# A nanobody against the ribonuclease P protein

The target is the protein component of ribonuclease P from Actinomycetota: MAAPGEPEGEGRKRGRLSRSGDFDRAYRDGRSHANRHVVLYAFPRAPDDAGDEVRLGVSVGRKVGGAVERNKVKRAMREAFWGLSERLPSGHDFVLVGRSGVAELVDREGTPGLKDSIATLLDEASAA

The binder is a nanobody that starts as: QLQLQESGPGLVKPSETLSLTCTVSGGSVSSDNYWWGWIRQPPGKGLEWIGDIDYFGDTIYNPSLENRVTISVDTSKNQFSLKLSSVTAADTAVYYCARHYLGSSPRRSADVRGQGTLVTVSS

The site spans the target's strands (S32, Y41, V97), helices (F23, D24, Y27, D29, R62, K63) and a loop (R99, S100). The binder's CDR2 loop reaches target K63, R99 and S100, its CDR3 meets target D29 and S32, and its framework leans on the helix around target Y27.

Numbering is sequential along each chain rather than by an antibody scheme. Each round mutates the baseline, the best binder so far. All structures and binding effects here are computed, and none is measured.

## CDR3 and the strand around target S32

What does D52->V + S104->Y + R107->S do? Binder D52 has no steady partner, S104 grazes target S32, H33 and E124, and binder R107 brushes target G30.

Computed binding stays about level, and the baseline stands. In a shifted pose, the backbone of Y104 hydrogen-bonds to target S32, and S107 rests against target R28. Binder P63 gains contact with target D24, but binder E66 and V69 lose their backbone bonds to target R62, so gains and losses may cancel.

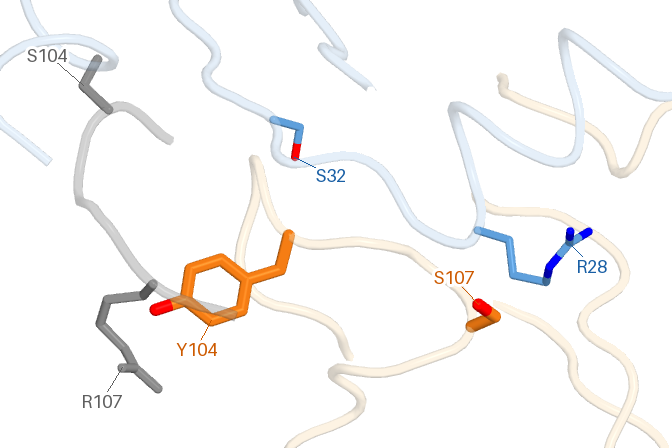
R107->S and S104->Y near target R28 and S32, with the old binder overlaid on the new pose, old side chains gray, new ones orange and target residues blue. Here and below, any dashes link polar atoms that lie close in one sampled model; the text follows the consensus of the predictions, so the two can differ.

How does D52->N + D54->Y + S109->G fare? Binder D52 lacks a steady contact, D54 forms a salt bridge with target R99, and S109 just reaches target R28.

The calculation disfavors the set and cannot place this binder reliably. Tyrosine cannot replace the charge of D54, which is a plausible cause, though the other mutations may contribute.

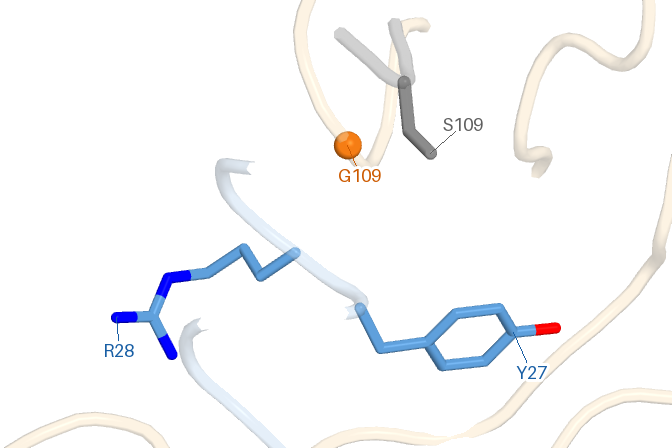
S109->G beside target Y27 and R28.

What follows from S105->G alone, at a serine that only skims target S32?

It is predicted to strengthen binding and joins the baseline. G105 makes a backbone-to-backbone hydrogen bond with target S32, and binder W49 gains contact with target R28. Glycine allows backbone angles that other residues resist, which probably helps the loop align with the strand.

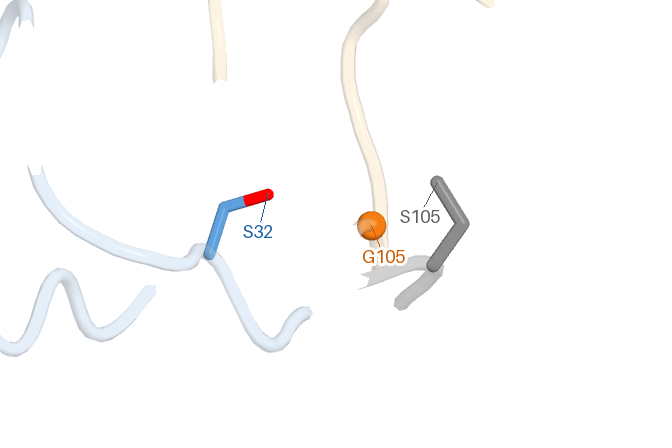
S105->G next to target S32.

## CDR2 and the loop at target R99

Binder D58 lies against target R99 and S100, forming a salt bridge with the first and a hydrogen bond to the backbone of the second. What does D58->N do?

Computed binding goes down, so the aspartate stays. No dependable pose emerges. Asparagine is similar in size but neutral, which suggests that this baseline relies on the charge pairing with target R99.

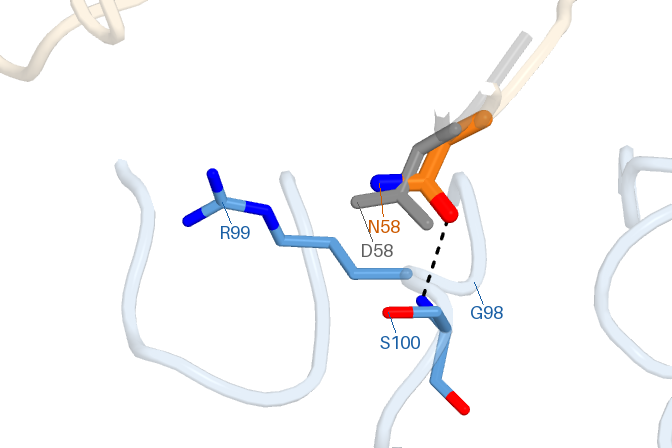
D58->N with target G98, R99 and S100.

What about G57->S + D58->I + I60->N? Binder G57 grazes target K63, D58 holds the target's R99 loop, and I60 nestles among target F23, Y27, S59 and V97.

This round is strongly disfavored by the calculation, which leaves the binder's placement uncertain. A hydrocarbon replaces a salt-bridging acid while a polar amide enters a largely hydrophobic patch, and either mismatch could be responsible.

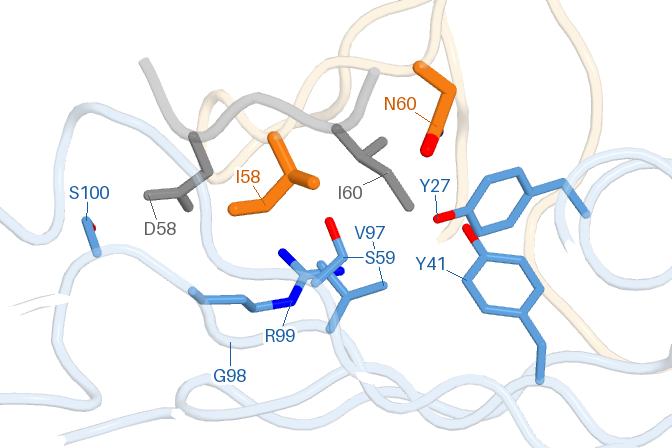
D58->I and I60->N among target Y27, S59, V97, R99 and S100.

## The face around target Y27 and its flanks

The backbone of binder F56 hydrogen-bonds to target K63, S104 skims target S32, H33, A34 and E124, and P106 brushes target R31. How does F56->Q + S104->W + P106->E compare?

Predicted binding is essentially unchanged, and the mutations are not kept. Q56 retains the backbone bond, W104 lies against target H33 and E124, and E106 makes only glancing contacts. Binder L102 gains target V39, and the G105 backbone bonds to target R31. These added contacts do not explain the flat result.

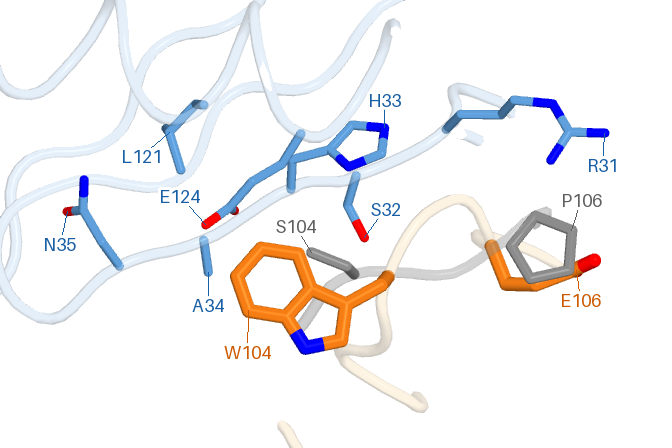
S104->W and P106->E near target R31, S32, H33 and E124.

What happens with S30->N + Y55->D + G105->P? Binder S30 and Y55 have no steady partners, while G105 pairs its backbone with that of target S32.

Computed binding drops sharply, and no reliable complex forms in the model. Proline is the likeliest culprit, since it lacks a backbone NH and restricts the loop, but this round does not isolate it.

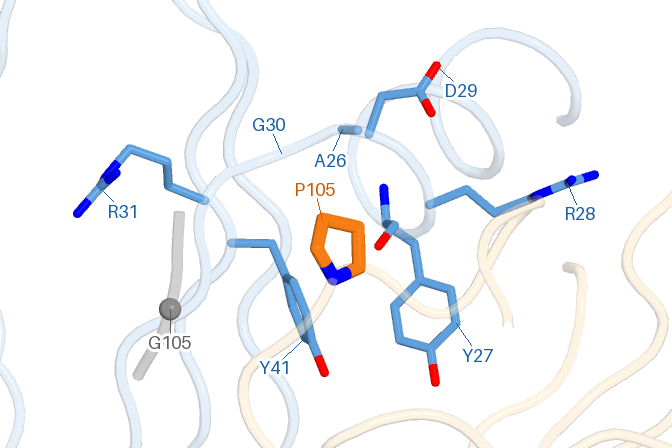
G105->P overlaid on the baseline pose, near target Y27, G30, R31 and Y41.

Binder I60 sits among target F23, Y27, S59 and V97, and S104 grazes the target's S32 strand. Binder R108 lies against target Y27, Y41 and the like-charged R28, bonding to the Y27 backbone. What does I60->F + S104->A + R108->Y bring?

It is predicted to weaken binding greatly. Without a trustworthy pose the cause is conjecture: phenylalanine may crowd the isoleucine's space, and tyrosine may not reproduce the arginine's flexible reach.

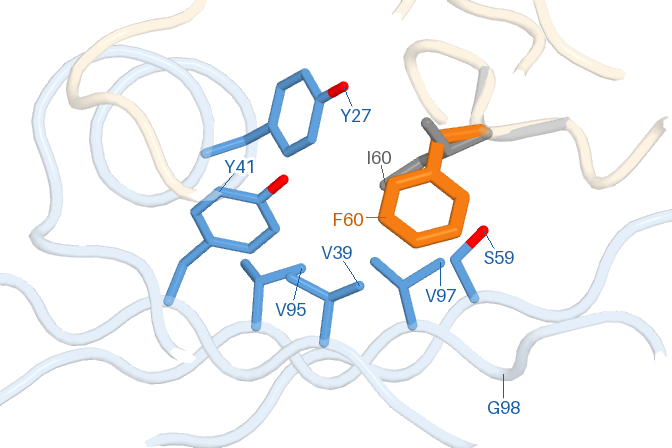
I60->F overlaid on the baseline pose, among target Y27, Y41, S59 and V97.

And I60->L + Y61->W + H100->L? Binder I60 occupies that same patch, binder Y61 rests on target R62, and binder H100 has no steady target contact.

The calculation strongly disfavors the trio and settles on no clear pose. Leucine branches differently from isoleucine, so shape may matter at binder position 60, although the bulkier tryptophan or a disturbed CDR3 base could equally be at fault.

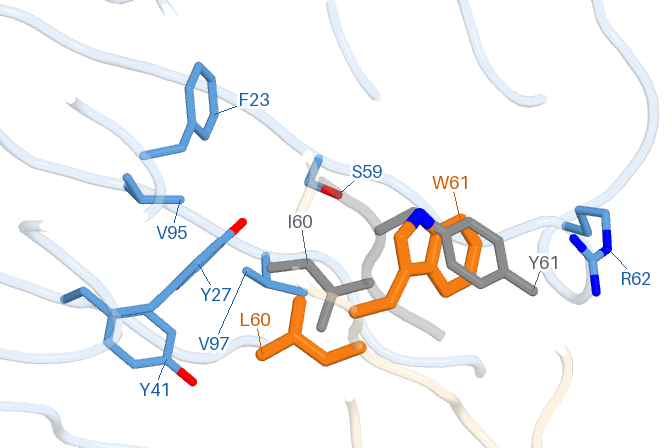
I60->L and Y61->W near target F23, Y27, R62 and V97.

What comes of G57->A + G105->R + R108->N? Binder G57 brushes target K63, G105 bonds with target S32, and R108 contacts target Y27, R28 and Y41.

A large loss of binding is predicted, so the baseline still carries only S105->G. The new contacts cannot be assigned reliably. Arginine may cost position 105 its flexibility, while asparagine may be too short to stand in for R108.

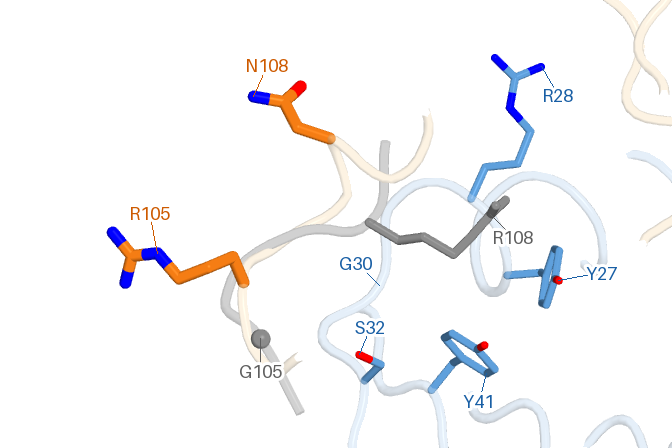
R108->N and G105->R overlaid on the baseline pose, near target Y27, R28, S32 and Y41.

## The CDR2 turn and the CDR3 tip

Binder F56 bonds through its backbone to target K63, G57 grazes that lysine, and P106 skims target R31. What is the effect of F56->G + G57->E + P106->T?

Computed binding goes up, and all three mutations enter the baseline. T106 hydrogen-bonds to target S32 through both backbone and side chain, G56 keeps the bond to target K63, and E57 touches that lysine lightly. Binder L102 gains target V39 and G105 gains target R31, while binder V69 releases target R62. Threonine's backbone NH and hydroxyl plausibly help, as may an acid near the lysine, but the credit is shared.

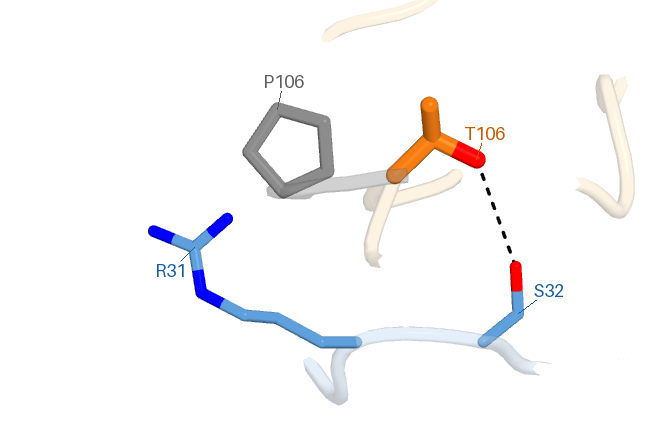
P106->T beside target R31 and S32.

How does Y55->D + D58->N + L102->I fare? Binder Y55 has no steady partner, and L102 touches target V39. Binder D58 now leans on target K63 and bonds to the backbones of target R62, K63 and S100.

The set is strongly favored by the calculation and becomes the baseline. The pose shifts, and N58 settles against target S59, V60, G61 and V97, hydrogen-bonding to target S59 and the backbones of target V60, G61 and G98. The backbones of binder D55 and G56 bond to target K63, and I102 keeps target V39. Binder D32 and W35 gain bonds to target R99 and Y41, respectively.

D58->N alone is disfavored in the earlier baseline, where it removes a salt bridge. Here that bridge is already absent, so an amide that both donates and accepts hydrogen bonds may suit the target's backbone better. The accompanying mutations may also matter.

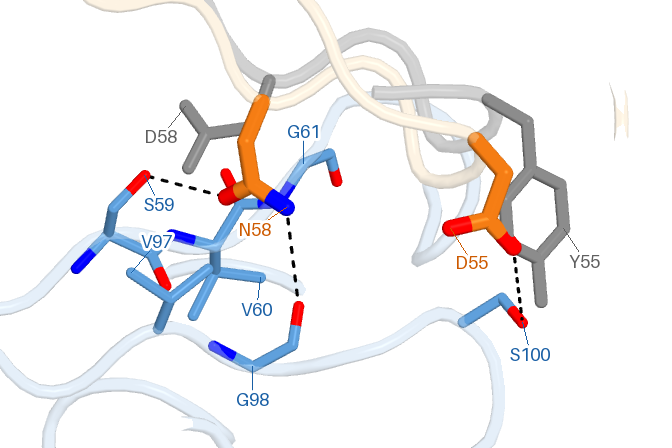
D58->N and Y55->D near target S59, V60, G61 and G98, with the old binder overlaid on the new pose.

Binder G56 pairs with the backbones of target R62 and K63. Binder R107 bonds to the backbone of target D29 and lies by target R31, while R108 bonds to target Y27 and lies by target R28. What does G56->I + R107->A + R108->E do?

Computed binding falls steeply. I56 now meets target R99, A107 touches target Y41, E108 sits near the like-charged target D29, and binder T106 loses its backbone bonds to target S32. Any relief from separating the arginines seems outweighed by lost hydrogen bonds and a new repulsion.

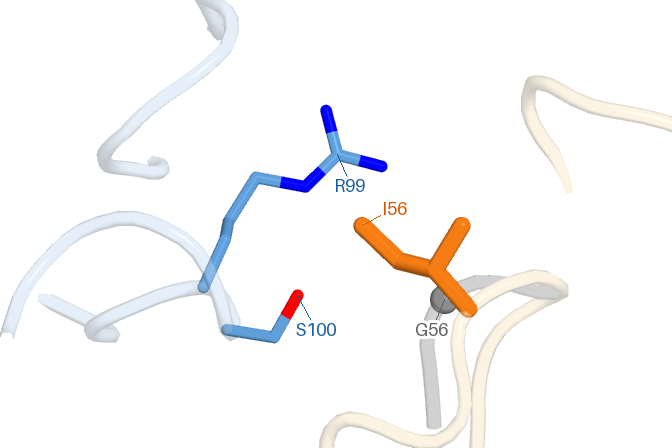
G56->I near target R99 and S100, with the old binder overlaid on the new pose.

What about W35->F + E57->W + G105->N? Binder W35 contacts target Y27 and V97 and bonds to target Y41, E57 lies along target R62 and K63, and the G105 backbone bonds to target R31 and S32.

These mutations are predicted to weaken binding markedly. The pose moves, F35 retains only target Y27, and W57 scarcely reaches target K63. N105 keeps the glycine's bonds and adds target H33, so the damage more likely comes from losing the ring NH of W35 or the acid beside two basic residues.

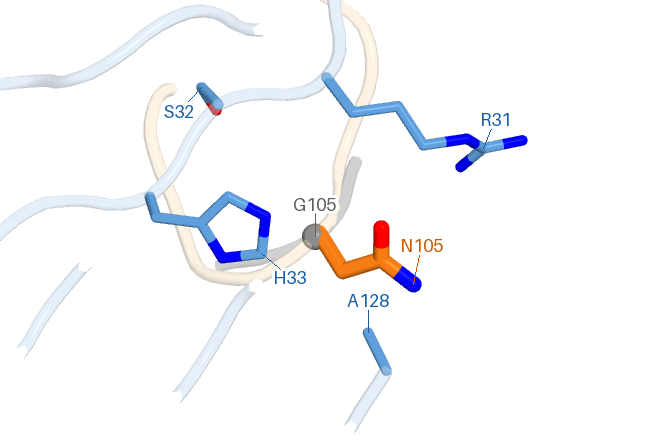
G105->N with target R31, S32 and H33.

Binder G56 and E57 engage target R62 and K63, while N58 bonds to target S59, V60, G61 and G98. Where does G56->E + E57->Y + N58->Q lead?

The calculation disfavors it heavily. In an altered pose, E56 bonds to target K63 and S100, Y57 has no steady partner, and Q58 touches target G61, K63 and S100 without the asparagine's hydrogen bonds. Glutamine may be too long for that niche, or the turn may need its glycine.

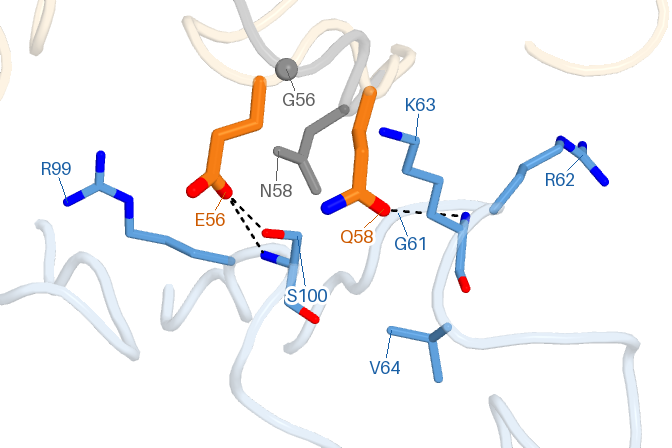
N58->Q and G56->E near target G61, K63 and S100, with the old binder overlaid on the new pose.

What results from N58->D + I102->L + R108->G? Binder N58 holds its network around target S59, I102 touches target V39, and R108 lies on target Y27 and R28.

Predicted binding is far weaker, and the baseline stands. The pose shifts, with D58 back at target R99 and S100 and binder D54 again salt-bridged to that arginine. L102 keeps target V39, while G108 hardly reaches target R28. Losing the amide's network and the contacts of R108 probably outweighs the restored bridge.

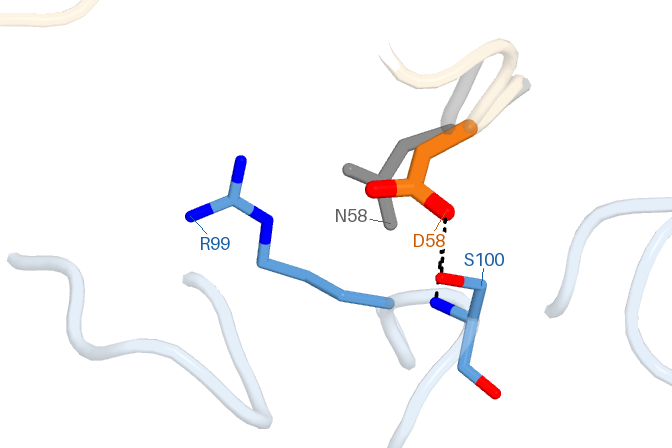
N58->D near target R99 and S100, with the old binder overlaid on the new pose.

## The whole interface

The best design carries Y55->D + F56->G + G57->E + D58->N + L102->I + S105->G + P106->T. It has a confidently modelled interface and is predicted to bind far better than the start.

Its sequence is: QLQLQESGPGLVKPSETLSLTCTVSGGSVSSDNYWWGWIRQPPGKGLEWIGDIDDGENTIYNPSLENRVTISVDTSKNQFSLKLSSVTAADTAVYYCARHYIGSGTRRSADVRGQGTLVTVSS

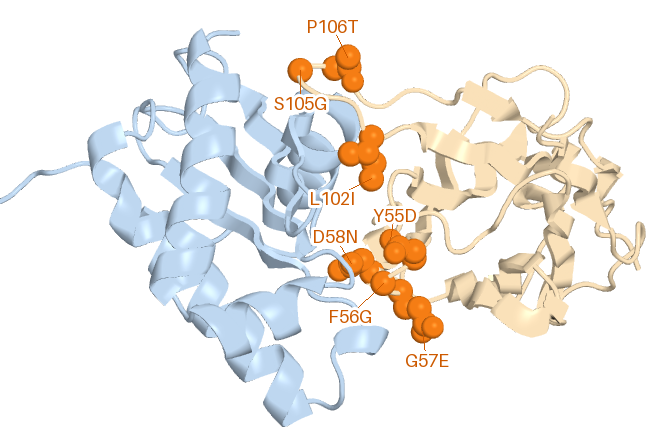
The final complex, with the target pale blue, the binder pale orange and side chains that differ from the start as orange spheres.

The predictions favor loops that hydrogen-bond to this target's backbone. In CDR3, G105 and T106 pair with target S32, and only the glycine's benefit is shown in isolation. In CDR2, flexible G56 and acidic E57 meet target R62 and K63, while the short amide of N58 fits beside target S59. Aspartate is favored at binder position 58 in the earlier setting, where it pairs with target R99.

Around target Y27, the predictions favor keeping the binder's aromatic W35 and W49, branched hydrophobic I60 and long R108, with an aliphatic residue at 102 for target V39. Though the evidence comes from combined mutations, they argue against proline or arginine at binder position 105, large aromatics at 57, a longer amide at 58, and replacing W35, I60 or R108.